The target is a winged helix-turn-helix domain from Halobacteria: MRVSADWMVLADDRILEFLDENGPRSPTKIKEEGPIPFSRQHINNRCMKLEEYGLTQNIGNGVYTITDDGERYLQGELDARTLAGE

The starting nanobody, numbered sequentially along the chain: QVQLVESGGGLVQPGGSLRLSCAASGFTVSDYTMAWFRQAPGKEREGVSWLRPSRDKKTYVDSVKDRFTISRHNANNTVYLQMNMLKPEDTAIYYCAAVDSSGPRYLARDYDYWGQGTQVTVSS

Here is the predicted structure of the unmutated complex.
């Protein structure tokens, strides 16, 4: 069971799930390919926020991946309340 | 000693298909994260497809999604990349790579073992 933090929103889980399933993607591609009911701008803002807490990583040209911590969060192996922002 | 040997490259017309093989020795492919990378002339090596050891999880870069399929055959310790609906922009040297990790590893710098590469050319 996932343990989310107060800074997290519904879009965060959808983005992490999408990156986990599909591999590296930009916010534009996340919007285009996924059934994610959020704007590209909102997805972009959340990718940046997730990176601040170490759940995603920007690998260049606006492309993000899920990290080890992001995967452990999705699997209920990491309590997001313990994460410190950068 | 770990070795990866790619084969199956060649010249193909747009819309065609090729299957690349990566024969591995010195480790068991089902225990490693296996990946295909490619490098076009004048460009950096980029990831194409990744196959994780647990749950046989397969992921793909967006430009090849629904056209390429990564797989492995454990009996002969070989990983494959089936490439369908090939386009001129798929022209590159394709490399097989491996790393002893079950976590997400998407960048070339994350990989310890590499094959020699096999050329794929898509041209009319």

All structures and outcomes here are model-based predictions, untested by experiment.

Variant D100E behaved in the model as an improved binder. Neither aspartate nor the longer glutamate at this CDR3 position made steady contact with the target, so the contacts did not explain the gain. This variant became the template, the design on which further substitutions were made.

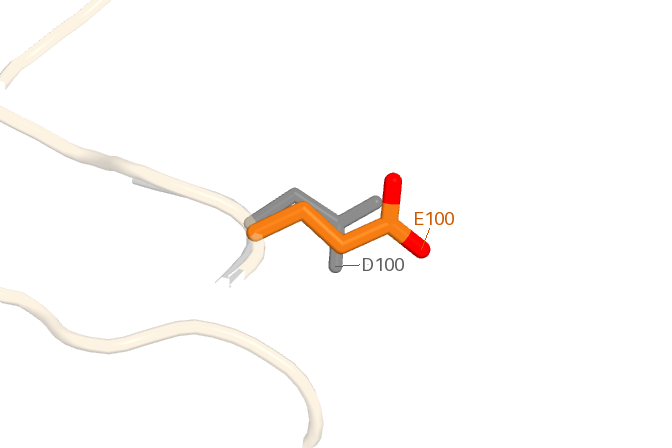
D100E, with the old side chain gray and the new one orange; target residues, blue in these close-ups, are too distant to be drawn. These views use one predicted model apiece and draw its polar contacts as dashes; the text follows the consensus of the predictions, so the two can differ.

The T59S/S102K/P104W variant was predicted to bind far worse than the template, and it had no reliable docked structure. In CDR2, T59 had rested against target N22 and G23. In CDR3, S102 had been free of the target, while P104 had fitted against target I66, T67, D68 and E71. Exchanging that compact, rigid proline for a bulky indole was a plausible cause, though not an isolated one.

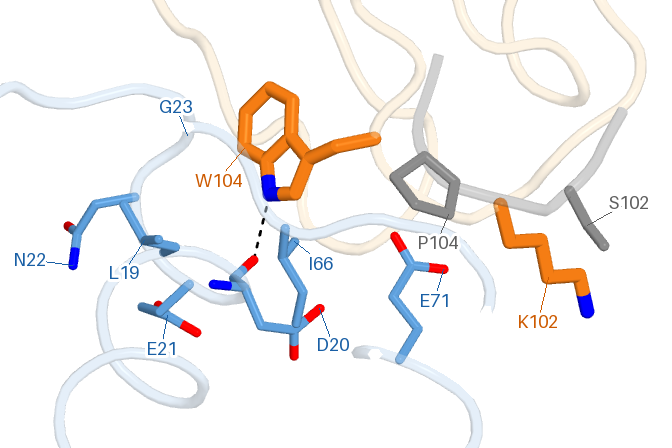
P104W and S102K, with target L19 through G23, I66 and E71.

Should R55K, T59I and G103F be adopted, the target would be held far more weakly, according to the model. The new lysine, at a previously unengaged position, only grazed target Q75, and the isoleucine skimmed target D20 through G23 where threonine had packed. F103 lay against target D68 and R72, which was more than glycine had managed, but binder K57 lost its packing on target D20, and P104 its packing on D68. The added bulk may have displaced useful neighbors.

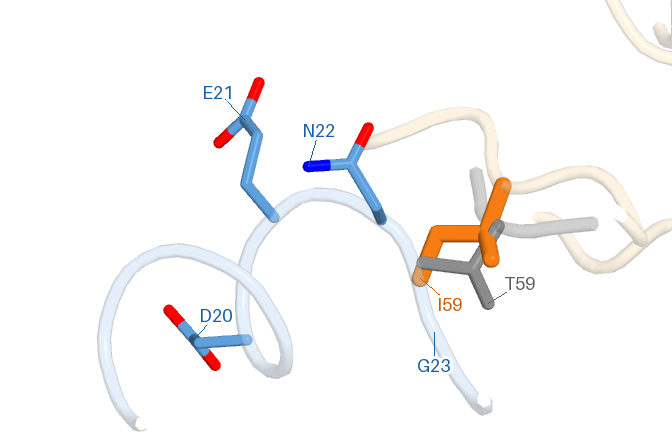
T59I beside target D20, E21, N22 and G23.

Modelling placed K57W/K58A/T59Y above the template. In CDR2, K57 had formed a salt bridge and a backbone hydrogen bond with target D20. W57 instead hydrogen-bonded to the backbone of target E21 and lay across E21, N22 and G23, while Y59 moved on to target P24. A58 gave up only a marginal contact with E21. Aromatic rings suit such a surface, where glycine exposes the backbone and proline offers a nonpolar ring.

The nanobody also shifted. W50 left target P24, and framework Y60 and D62 lost contacts with target R25, but R55 gained salt bridges to target D20 and E71 and a hydrogen bond to the D20 backbone. The three substitutions shared the credit and were carried forward as the new template.

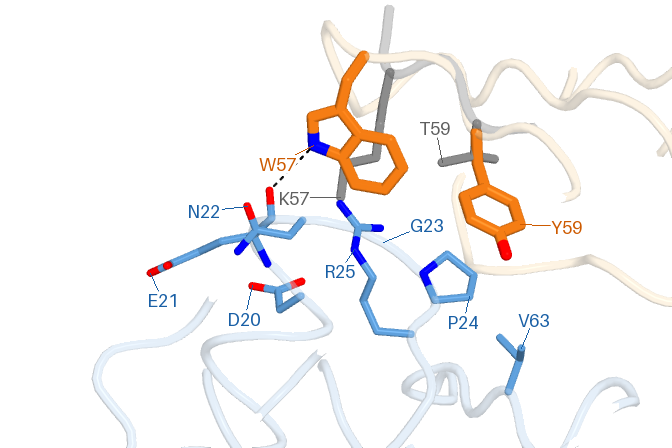
K57W and T59Y, with the old binder laid onto the new pose, beside target D20 through R25 and V63.

Given R52K, the variant was expected to fall far short of the template. R52, in CDR2, had formed a salt bridge with target E71, and with lysine the model could not settle on a complex. Since the charge was preserved, arginine's reach or its flat, multiply hydrogen-bonding guanidinium group probably mattered.

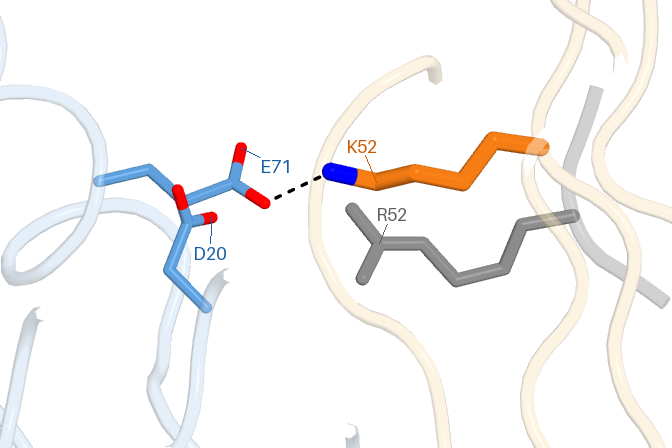
R52K with target D20 and E71.

Variant R55Y behaved computationally as a severely compromised binder, with no dependable pose. R55 had linked target D20 and E71, two acids on separate helices, and had bonded to the D20 backbone. A neutral tyrosine could supply neither salt bridge, which likely accounted for the loss.

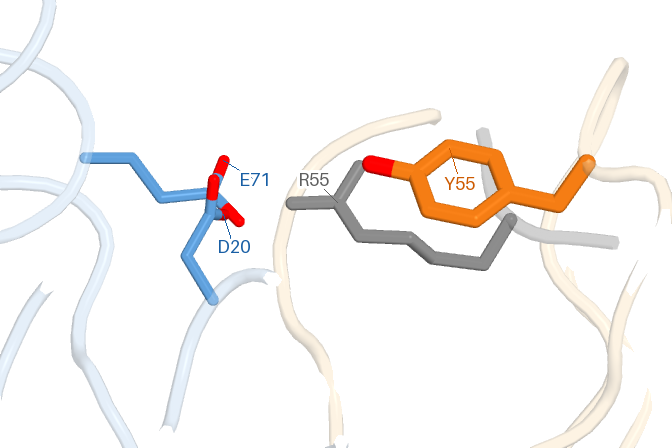
R55Y with target D20 and E71.

The Y106E/L107V/R109K variant was predicted to bind far worse and could not be placed with confidence. In the template's CDR3, Y106 had covered target P24, I59 and T65, L107 had also leaned on target I59, and R109 had just brushed target Q57. Putting a carboxylate on this largely nonpolar patch while shortening the leucine looked costly, although the effects could not be separated.

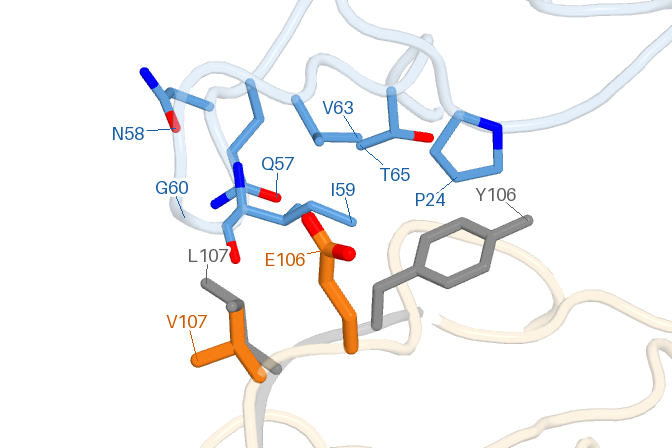
Y106E and L107V laid onto the earlier design's pose, with target P24, Q57 through G60, V63 and T65.

With V29I, Y32H and W57K adopted, the computed hold on the target was far weaker. The two CDR1 positions made no steady contact before or after. K57 kept the backbone hydrogen bond to target E21 and added a salt bridge to it, but no longer covered N22 and G23. In the shifted pose, Y59 slid toward target D20 and N22, yielding P24 to W50, and Y106 came off target I59. The salt bridge seemed a poor exchange for the indole's surface, though indirect CDR1 effects remained possible.

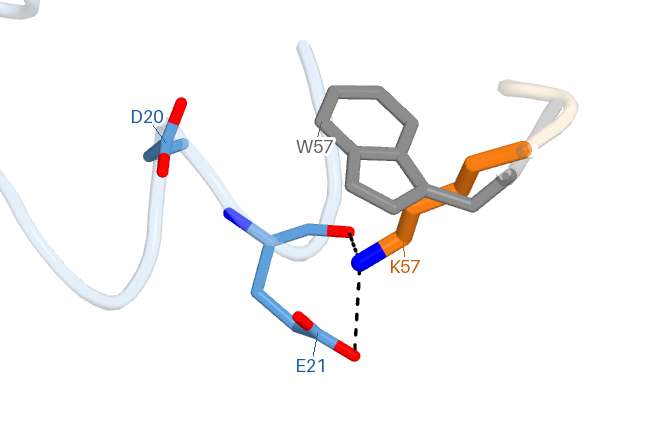
W57K, with the old binder laid onto the new pose, beside target D20 and E21.

The prediction for R52L fell far below the template, and no credible complex emerged. Leucine had nothing to offer target E71 in place of the salt bridge. Together with the lysine result, this suggested a need for arginine itself.

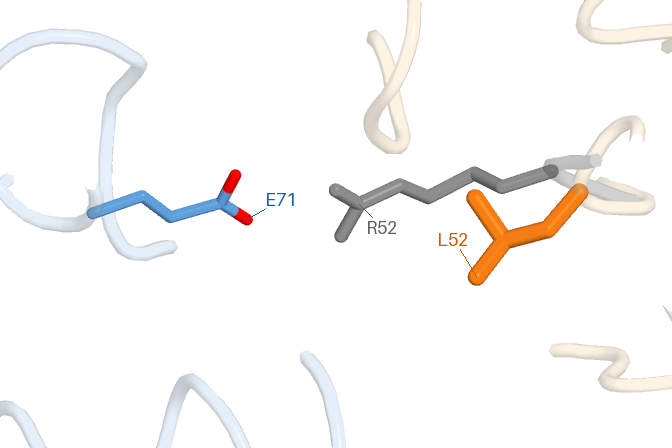
R52L laid onto the earlier design's pose, with target E71.

Given W57Y, Y59V and R109P, the variant was expected to trail the template by a wide margin. Y57 packed only against target E21, without tryptophan's hydrogen bond. V59 sat on target N22 and G23 instead of P24, and P109 lost the faint contact with target Q57. The nanobody drifted toward its starting arrangement, with W50 on target P24 and Y60 bonded to R25, while Y106 left target I59. Smaller CDR2 side chains apparently could not sustain the template's pose, and proline may also have strained CDR3.

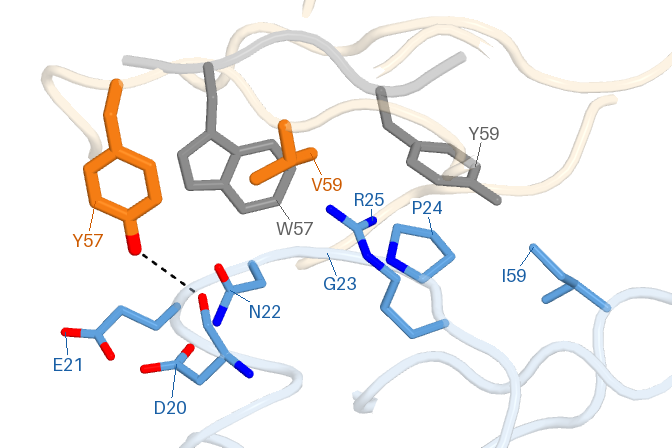
W57Y and Y59V, with target D20 through R25 and I59.

Variant Y59F/P104E/R105H behaved in the model as a much poorer binder, its position on the target unresolved. Phenylalanine retained the ring that had met target P24, but glutamate brought negative charge toward target D68 and E71, and the mostly neutral histidine was unlikely to replace R105's salt bridge to D68. Electrostatics offered a likely explanation, without singling out one substitution.

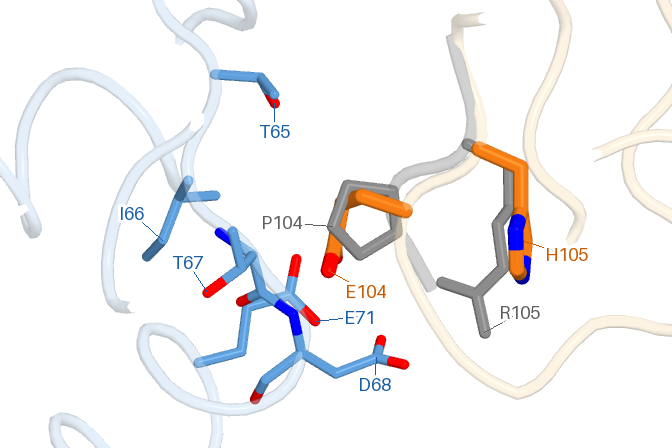
P104E and R105H laid onto the earlier design's pose, with target T65 through D68 and E71.

The R109K variant was predicted to bind about as well as the template, which was retained. Lysine brushed target Q57 as lightly as arginine had. This tolerance pointed to Y106E, L107V or both as the trouble in the earlier variant containing R109K.

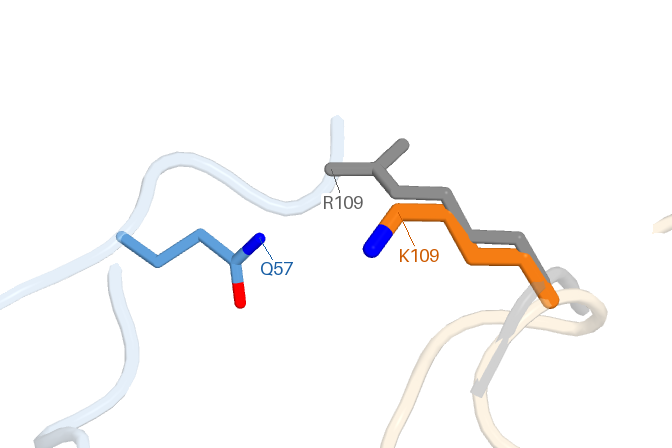
R109K beside target Q57.

Were W57L, Y59M and P104Y adopted, the modelled grip on the target would be far weaker. No trustworthy pose was found. Both aromatic rings over target E21 through P24 were gone, and a large ring replaced the proline against target I66 through E71. Either disruption could have sufficed.

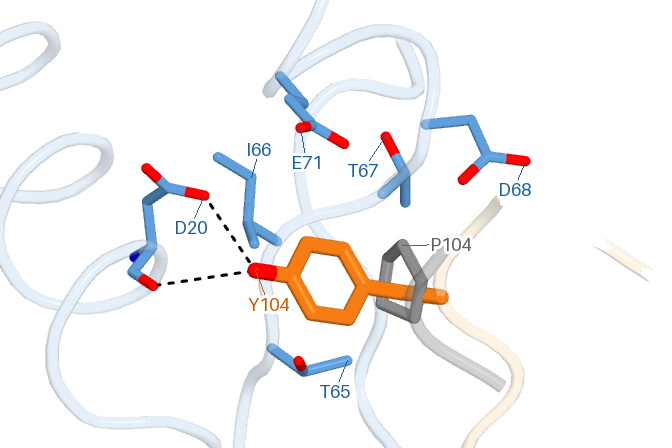
P104Y with target D20, T65 through D68 and E71.

The calculation put R55T/L107N/R109W far below the template, with no well-defined complex. Threonine lacked the charge and length to bridge target D20 and E71, and asparagine was a polar substitute for the leucine on target I59. Tryptophan added bulk near target Q57. The R55Y result made loss of that arginine a strong suspect.

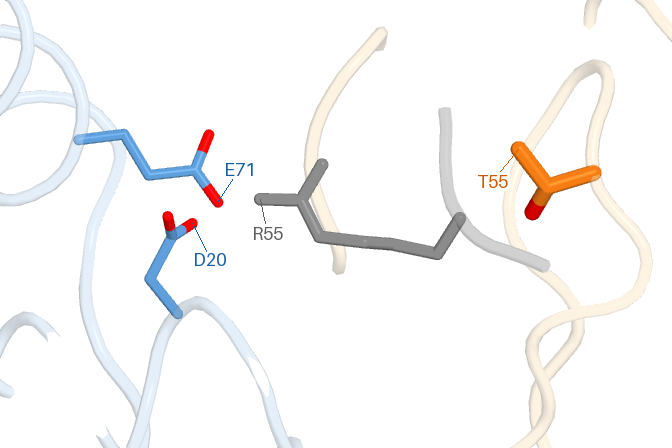
R55T laid onto the earlier design's pose, with target D20 and E71.

Given R109T, the variant was expected to roughly equal the template, and it was not carried forward. Threonine dropped the glancing contact with target Q57 at no evident cost, suggesting that neither this contact nor a positive charge here contributed much.

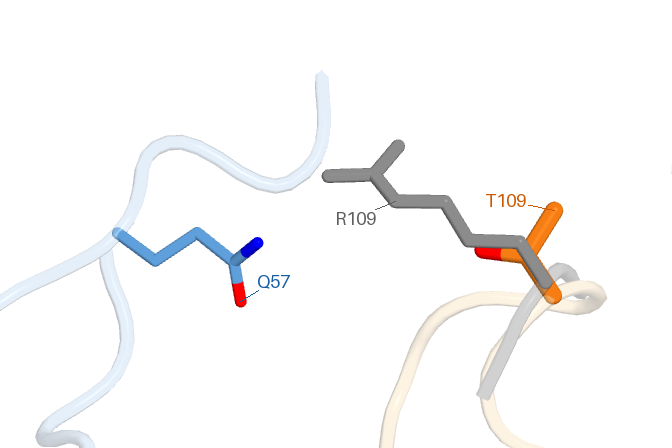
R109T near target Q57.

Variant W57K/Y59T/E100Y behaved in the prediction as a compromised binder. Position 100 still made no steady contact, while the other two substitutions restored the starting residues. K57 formed salt bridges with target D20 and E21, and T59 returned from target P24 to N22 and G23. The old contacts of W50, Y60 and D62 with target P24 and R25 reappeared, and Y106 lost target I59. Again, extra salt bridges at position 57 did not seem to compensate for lost aromatic packing.

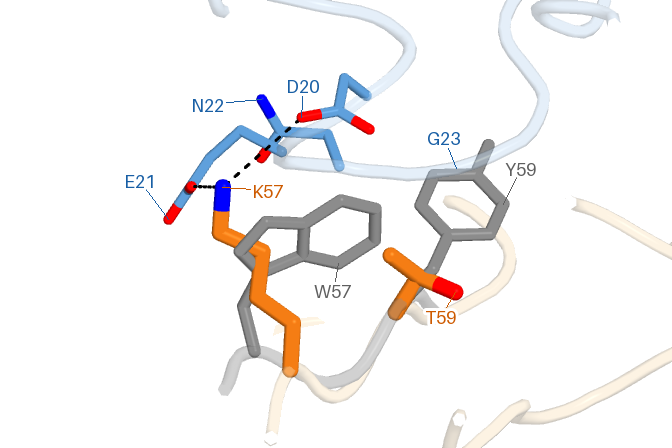
W57K and Y59T, with the old binder laid onto the new pose, beside target D20 through G23.

The D56G/Y59T/R109N variant was computed to bind far worse, and its docking was uncertain. D56 had made no steady contact and R109 very little, leaving Y59 on target P24 as the only substantial contact directly altered. Glycine might also have loosened CDR2 between R55 and W57, but the contacts could not establish this.

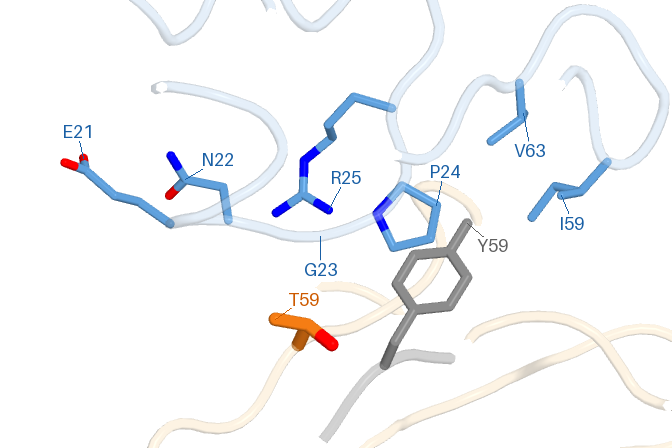
Y59T with target E21 through R25, I59 and V63.

Should Y59V be adopted, the target would be held more weakly in the model. Valine settled on target N22 and G23 instead of P24, and W57 lost those same two residues. As the nanobody moved, W50, Y60 and D62 resumed their starting contacts with target P24 and R25, and Y106 left target I59. This lone substitution suggested that tyrosine both covered P24 and helped position the other aromatic residues. The loss was smaller than with W57Y and R109P added, implying that one or both of those had carried a further cost.

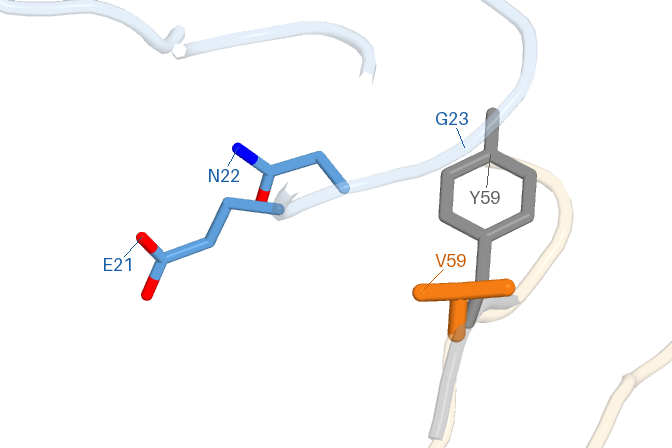
Y59V, with the old binder laid onto the new pose, beside target E21, N22 and G23.

Modelling ranked W57L/Y59H/P104N far below the template. L57 touched only target E21, and H59 left target P24 to pack on N22 and G23 and bond to the D20 backbone. N104 replaced proline's packing with hydrogen bonds to target I66, T67 and D68. The pose shifted back toward the starting contacts, R55 lost its backbone bond to target D20, and Y106 again left target I59. The new hydrogen bonds, which must compete with water, apparently did not repay the lost packing.

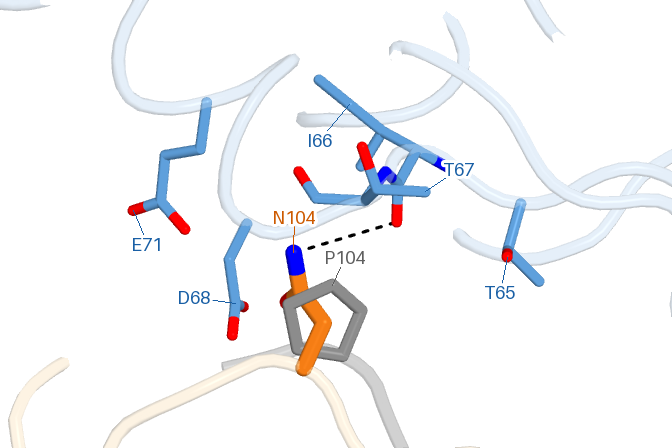
P104N with target T65 through D68 and E71.

The best design overall carried D100E, K57W, K58A and T59Y, and it was predicted to bind far better than the start, with a confidently modelled interface: QVQLVESGGGLVQPGGSLRLSCAASGFTVSDYTMAWFRQAPGKEREGVSWLRPSRDWAYYVDSVKDRFTISRHNANNTVYLQMNMLKPEDTAIYYCAAVESSGPRYLARDYDYWGQGTQVTVSS

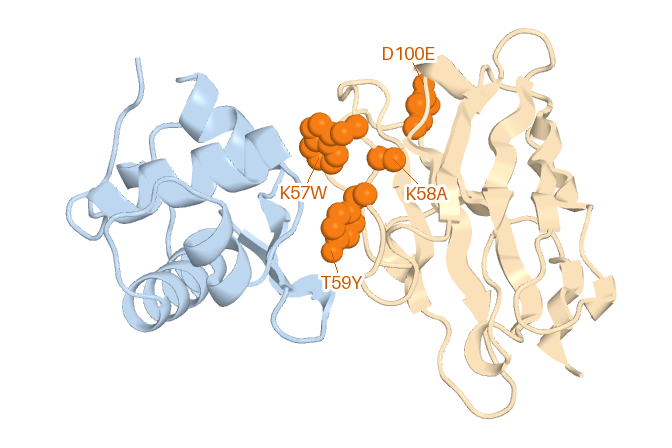
The whole final complex, with the target pale blue, the binder pale orange and side chains differing from the start as orange spheres.

The predictions favored a binder that met this target's acids with arginines and covered the adjacent surface with rings. R52 paired with target E71, and R55 with D20 and E71; single substitutions at either position were very costly. Tryptophan at 57 suited target E21 through G23, and tyrosine at 59 suited target P24. In CDR3, the favored arrangement was a compact P104 against target I66 through E71, R105 paired with target D68, and the hydrophobic Y106 and L107 on target I59, although these four were only ever changed in combination. Glutamate at 100 helped for no visible reason, and position 109 tolerated lysine or threonine.

The predictions argued against replacing R52 even with lysine, removing the charge at 55, or shrinking the aromatic residues at 57 and 59. More tentatively, they disfavored bulk at 103 and 104, an acid near target D68 and E71, and trading the nonpolar packing of CDR3 for polar contacts.